Nanobody variants against a Listeria phage head closure protein

The target is the phage head closure protein from Listeria: MEIGQLDTRITFNKKVQRKDDNGELKKVLAPTFSCWAEVRRATAKEFKEAEGRSTKITFAVRQQQQKKIETDMVITFEGGNFEVVETLPDYRKKELFLIKGELVEW

The starting nanobody, numbered sequentially along its chain: QVQLQESGGGLVQPGGSLRLSCAASGFPIRLYLMSWVRQAPGEGREWVSSIFMIFGATYYADSVKGRFTIARDNVKNTLYLLMDSLKSDDTAVYYCARYWVTRDSRRYDYWGQGTQVTVSS

Predicted structure:
Amino acid sequence: MEIGQLDTRITFNKKVQRKDDNGELKKVLAPTFSCWAEVRRATAKEFKEAEGRSTKITFAVRQQQQKKIETDMVITFEGGNFEVVETLPDYRKKELFLIKGELVEW
Amino acid sequence: QVQLQESGGGLVQPGGSLRLSCAASGFPIRLYLMSWVRQAPGEGREWVSSIFMIFGATYYADSVKGRFTIARDNVKNTLYLLMDSLKSDDTAVYYCARYWVTRDSRRYDYWGQGTQVTVSS
């Protein structure tokens, strides 16, 4: 049984270069795949230690998604874009894989 | 043209209450970490409270926890700070601020002009 129930749909994107209407190269997000996740917010302690200067959150996904996930990807969640800053196995729930993302403007 | 405008400050007695507002324009506040930060005369800026609106998480400094409540209205694009049980130590200019992350910087990139809160007998 999956702990916390993965109740949130998130989308992984690759960064790709594409010419705009002016012929200039720019990086854009191209959706790659979506999966179910549990979104884990920063604890009050972690956030206070950052003195209000953190947009990092953790996405927990099923371990089998790990092979699809690269550290240069961007996660779209609730209209925000989160760059992957690290990935970790979930040592307490080994069926899960953790991705720490940071909200950035794209 | 990102703009933040605070209002709702004033003079109150100890134990009193105020509601501060921060009207935001030029961006949807739901996509950002939004914070209240205060500055007393002659002191540095002190973080008060934040809301990370994507999932509604709220955070408070220990000095205000249990007395202040951060809230939002996405339709009006407005951030609030509900302040109860005010003490003289709460006297400060209160700013709302937007936290922004770029490749080169992680900082509050826009600040309002501030609204004065004075707590005295």

All structures and binding outcomes here are computed predictions, and none is measured.

1. Q: What does F52N do in the nanobody's CDR2? A: It makes a far poorer predicted binder than the starting design, which remains the incumbent. Phe52 rests against the target's Thr55, Ile57, Phe82 and Leu103, whereas the asparagine variant cannot be placed reliably. This largely hydrophobic patch probably disfavors a polar amide.

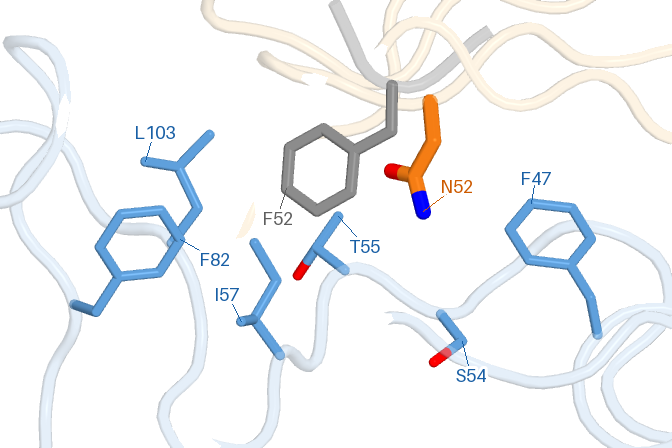
F52N, with the old side chain gray, the new one orange, and target Thr55, Ile57, Phe82 and Leu103 blue. Each close-up shows one of several predicted models, with close polar atoms joined by dashes; only those that persist from model to model count as bonds in the text.

2. Q: How does L33S in CDR1 fare? A: The variant is a much poorer predicted binder. Leu33 touches target Phe47 and Thr55, and with serine no dependable arrangement of the complex emerges. Serine may be too short to fill the space.

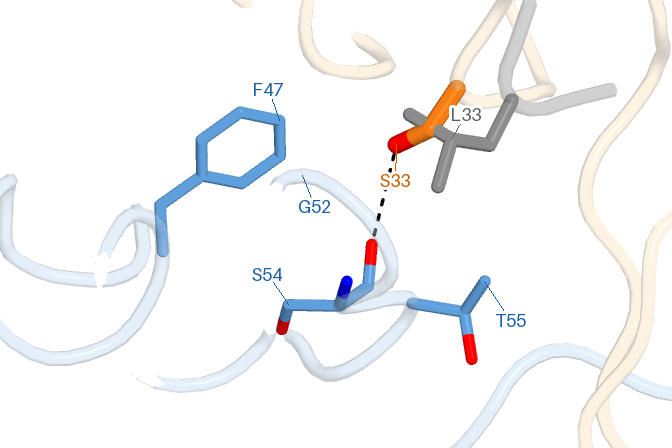
L33S beside target Phe47, Gly52, Ser54 and Thr55.

3. Q: What about S35R, also in CDR1? A: This is a far poorer predicted binder. Ser35 only grazes target Gly52, and arginine leaves the docking uncertain, perhaps because a long, charged side chain has no room here.

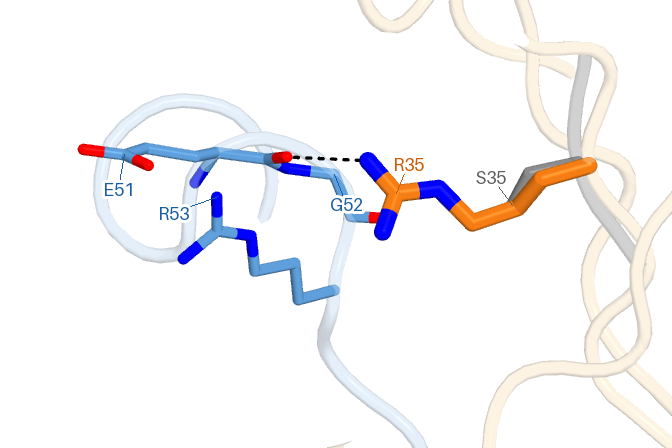
S35R near target Glu51, Gly52 and Arg53.

4. Q: What happens with L33N? A: Predicted binding is about level, so the incumbent stays. Asn33 keeps the contact with target Phe47 and trades Thr55 for hydrogen bonds to the backbone of target Gly52 and Ser54. Elsewhere, binder Phe52 and Met53 gain packing while binder Tyr32 loses target Glu105. The gains plausibly offset the losses.

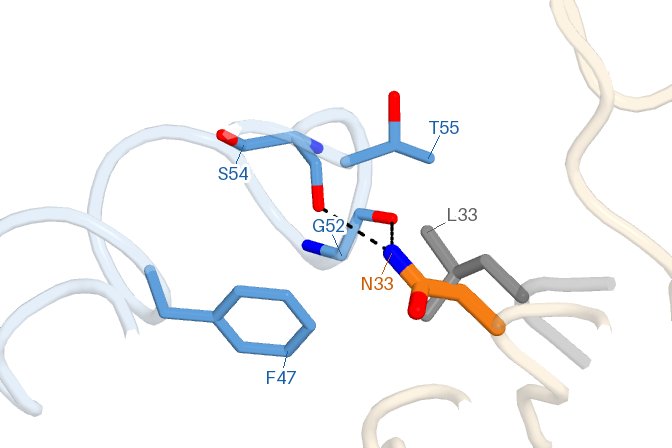
L33N with target Phe47, Gly52, Ser54 and Thr55.

5. Q: And L33H at the same position? A: It yields a poorer predicted binder. Leucine's packing on target Phe47 and Thr55 gives way to an uncertain placement. The ring may fit badly in a space that accepts the similarly sized leucine and asparagine.

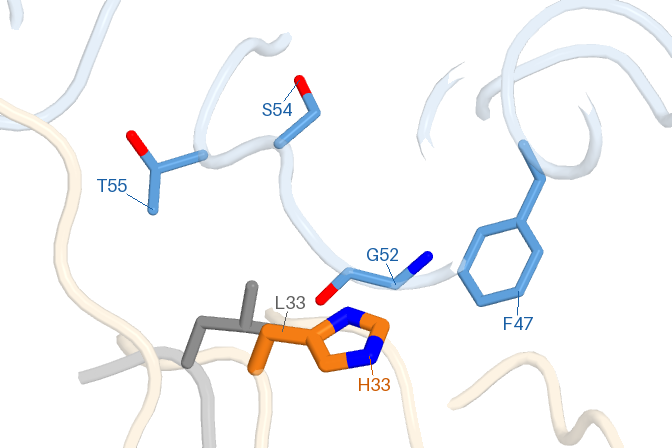
L33H alongside target Phe47, Gly52, Ser54 and Thr55.

6. Q: What does F55V do in CDR2? A: It gives a far better predicted binder, which becomes the incumbent. Phe55 lies against target Arg41, Ile57 and Phe77. Valine lets go of Phe77 but keeps the others, and the backbones of binder Val55 and Gly56 now hydrogen-bond to Arg41. The smaller side chain seems to let the loop settle against that arginine.

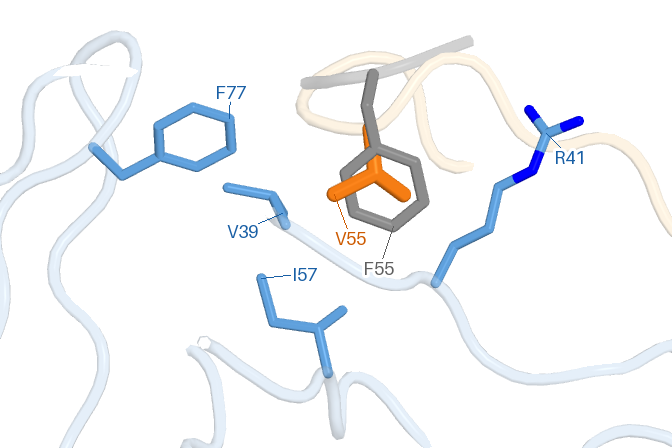
F55V among target Val39, Arg41, Ile57 and Phe77.

7. Q: With Val55 in place, how does R106H in CDR3 compare? A: It is an equivalent predicted binder and is not kept. Arg106 forms a salt bridge with target Glu102, while histidine merely brushes target Arg53. The bridge apparently adds little.

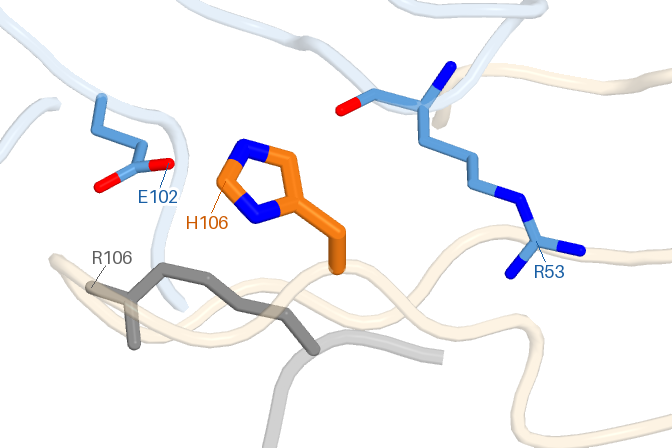
R106H near target Arg53 and Glu102.

8. Q: What follows from R106N? A: This round leaves predicted binding about the same, and Arg106 stays. Asparagine gives up target Glu102 and finds no lasting partner, further suggesting that this position is peripheral.

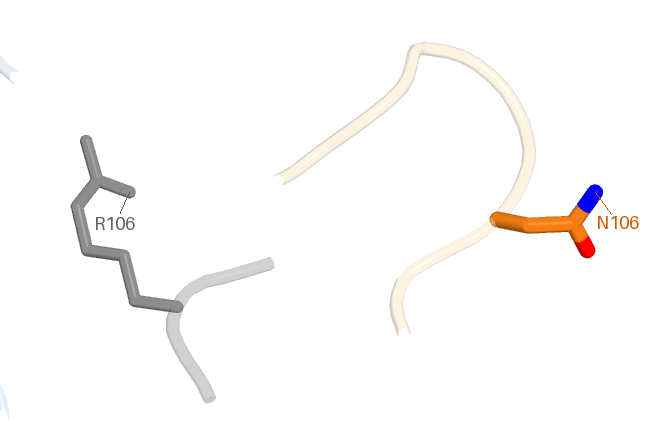
R106N, with the old binder laid onto the new pose and no target residue close enough to draw.

9. Q: How does Y59F in CDR2 turn out? A: The result is a much poorer predicted binder. Phenylalanine still meets target Ala44 and Phe47, but loses tyrosine's packing on target Ala42 and the hydrogen bond to its backbone. Since only a hydroxyl is removed, that bond is probably an important anchor.

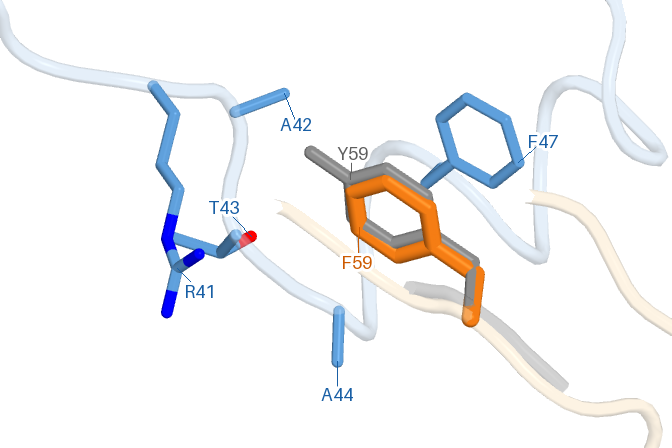
Y59F beside target Ala42, Ala44 and Phe47.

10. Q: What about W100R in CDR3? A: The variant is a better predicted binder and takes over as incumbent. Trp100 touches and hydrogen-bonds to target Glu105, and arginine keeps the touch while forming a salt bridge. Neighboring binder Val101 gains packing on target Val104 and a backbone-to-backbone hydrogen bond with Glu105. Charge pairing may draw the two loops together.

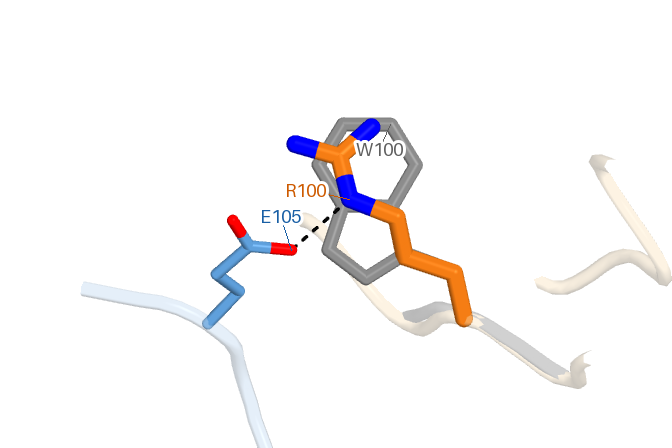
W100R next to target Glu105.

11. Q: On this new background, what does Y32F do in CDR1? A: It makes a comparable predicted binder and is set aside. Tyrosine's hydrogen bond to target Glu105 becomes a simple packing contact, and binder Val101 loses its backbone bond to that glutamate. Unlike the hydroxyl of binder Tyr59, this one appears dispensable.

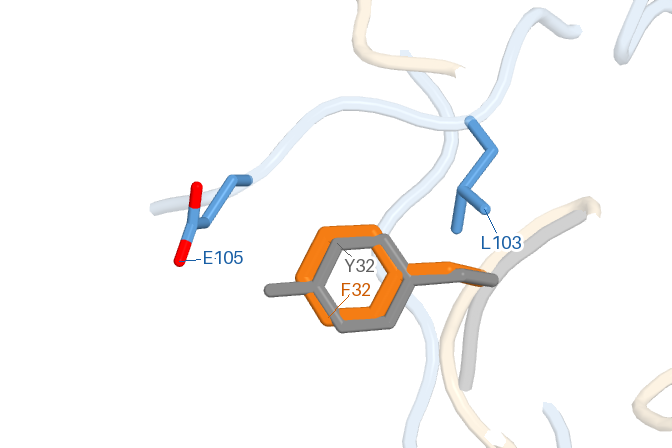
Y32F with target Leu103 and Glu105.

12. Q: How does I54A in CDR2 fare? A: A poorer predicted binder results. Ile54 nestles against target Phe77, Phe82 and Leu103. Alanine loses these contacts, and although its backbone bonds to target Glu78 and its neighbors repack, that seemingly cannot replace the buried hydrophobic surface.

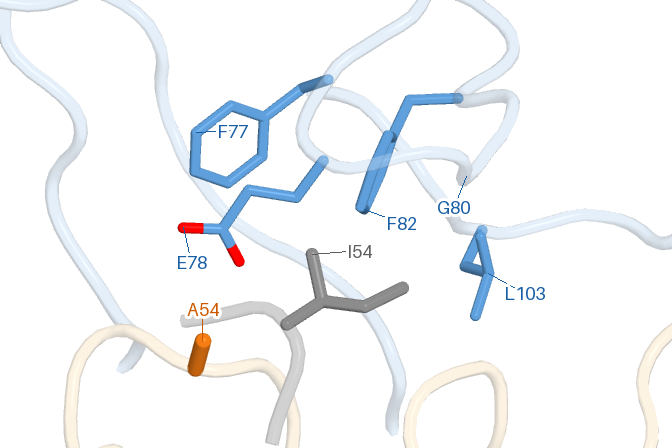
I54A among target Phe77, Glu78, Phe82 and Leu103.

13. Q: What happens with Y99K in CDR3? A: It is neither a better nor a poorer predicted binder, so the incumbent holds. Tyr99 lies along target Arg53, Ser54 and Thr55 and bonds to the Arg53 backbone, while lysine retains only the Arg53 packing. Binder Arg100 also loses its salt bridge, but fresh contacts from binder Leu33 and Val101 may compensate.

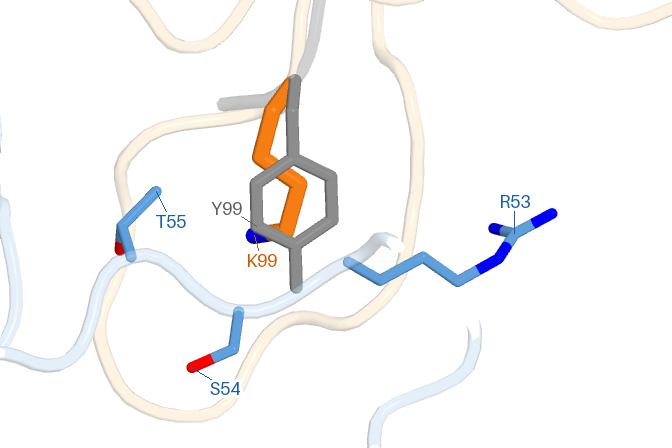
Y99K alongside target Arg53, Ser54 and Thr55.

14. Q: What does F52L do in CDR2? A: It produces a better predicted binder, and the mutation is carried forward. Of phenylalanine's target partners, Thr55, Ile57, Phe82 and Leu103, leucine keeps only Thr55. Binder Leu33 and Trp47 also shed contacts, while binder Arg30 and Ile54 gain packing on target Glu78. A smaller hydrophobic residue may allow a better seating, though the contacts alone do not explain the gain.

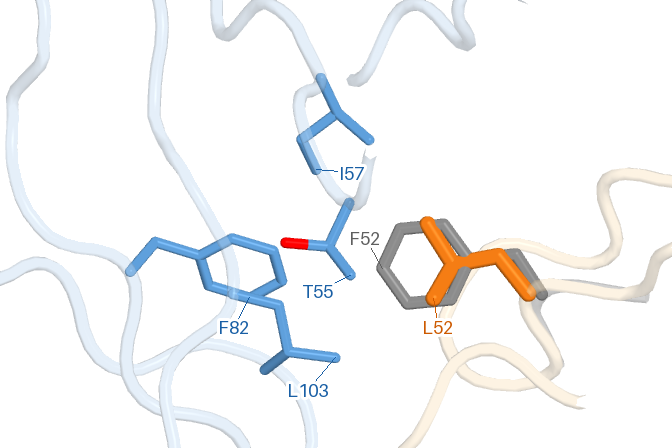
F52L near target Thr55, Ile57, Phe82 and Leu103.

15. Q: How does R30K in CDR1 compare? A: The two are similar predicted binders, and Arg30 remains. Either side chain touches target Glu78, forms a salt bridge with it and bonds to its backbone, so the two positive residues look interchangeable.

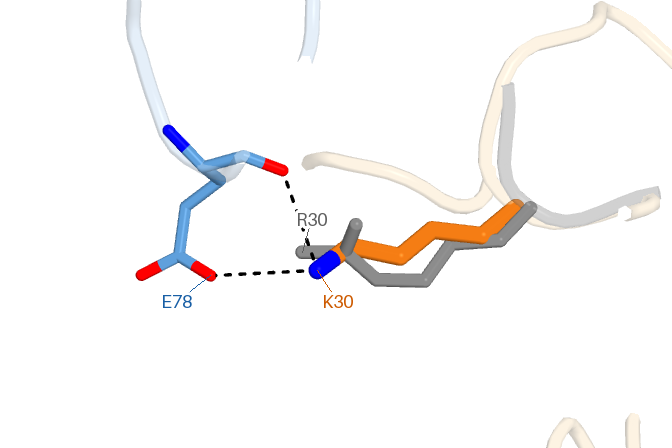
R30K beside target Glu78.

16. Q: What about V101G in CDR3? A: This mutation gives a poorer predicted binder. Val101 sits against target Glu102 and Val104 and pairs with the backbone of target Glu105. Glycine only skims target Glu102 and Leu103, and binder Arg100 loses its packing too. Lost bulk and added flexibility probably loosen the loop.

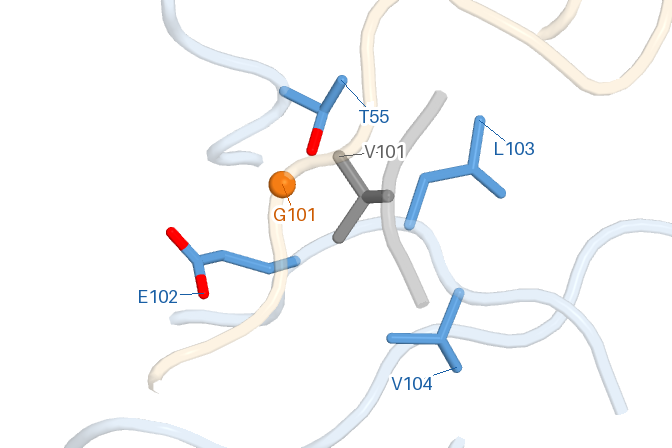
V101G with target Glu102, Leu103 and Val104.

17. Q: What follows from S50A in CDR2? A: Predicted binding is essentially unchanged, and the incumbent stays. Both residues touch target Phe47, and binder Trp47 picks up target Gly52. The serine hydroxyl seems unnecessary.

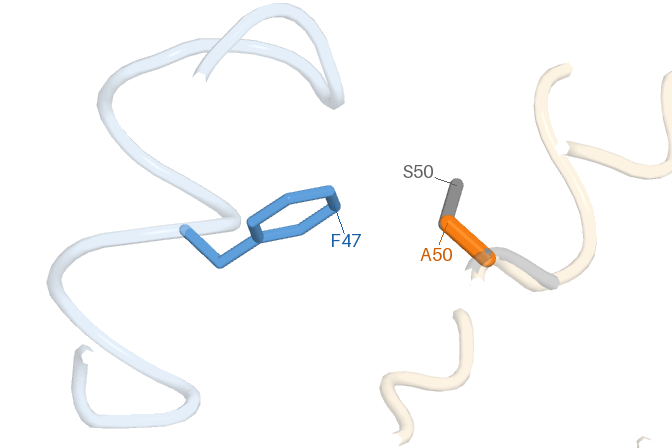
S50A next to target Phe47.

The best design overall carries F55V, W100R and F52L and is a far better predicted binder than the start: QVQLQESGGGLVQPGGSLRLSCAASGFPIRLYLMSWVRQAPGEGREWVSSILMIVGATYYADSVKGRFTIARDNVKNTLYLLMDSLKSDDTAVYYCARYRVTRDSRRYDYWGQGTQVTVSS

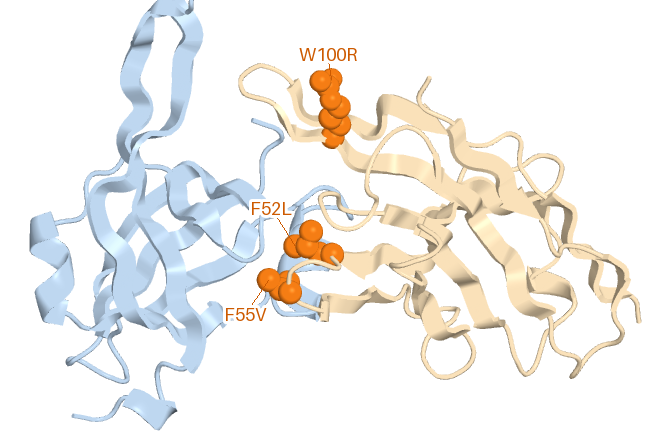
The final complex, with the target pale blue, the binder pale orange and side chains that differ from the start as orange spheres.

So what does this target want from a binder? The predictions favor a CDR2 with moderately sized hydrophobic side chains: Leu52 against target Thr55, Ile54 on target Phe77, Phe82 and Leu103, and Val55 beside target Arg41 and Ile57. They strongly favor tyrosine at binder position 59, whose hydroxyl reaches the backbone of target Ala42. In CDR3, they prefer Arg100 opposite target Glu105, with Val101 lying along the same stretch. Binder position 33, next to target Phe47, accepts leucine or asparagine, and position 30 pairs with target Glu78 as either arginine or lysine.

The substitutions tried at binder positions 32, 50, 99 and 106 make little predicted difference, even when they remove a hydrogen bond or salt bridge. The changes the predictions disfavor are asparagine at 52, serine or histidine at 33, arginine at 35, phenylalanine at 59, and trimming Ile54 to alanine or Val101 to glycine.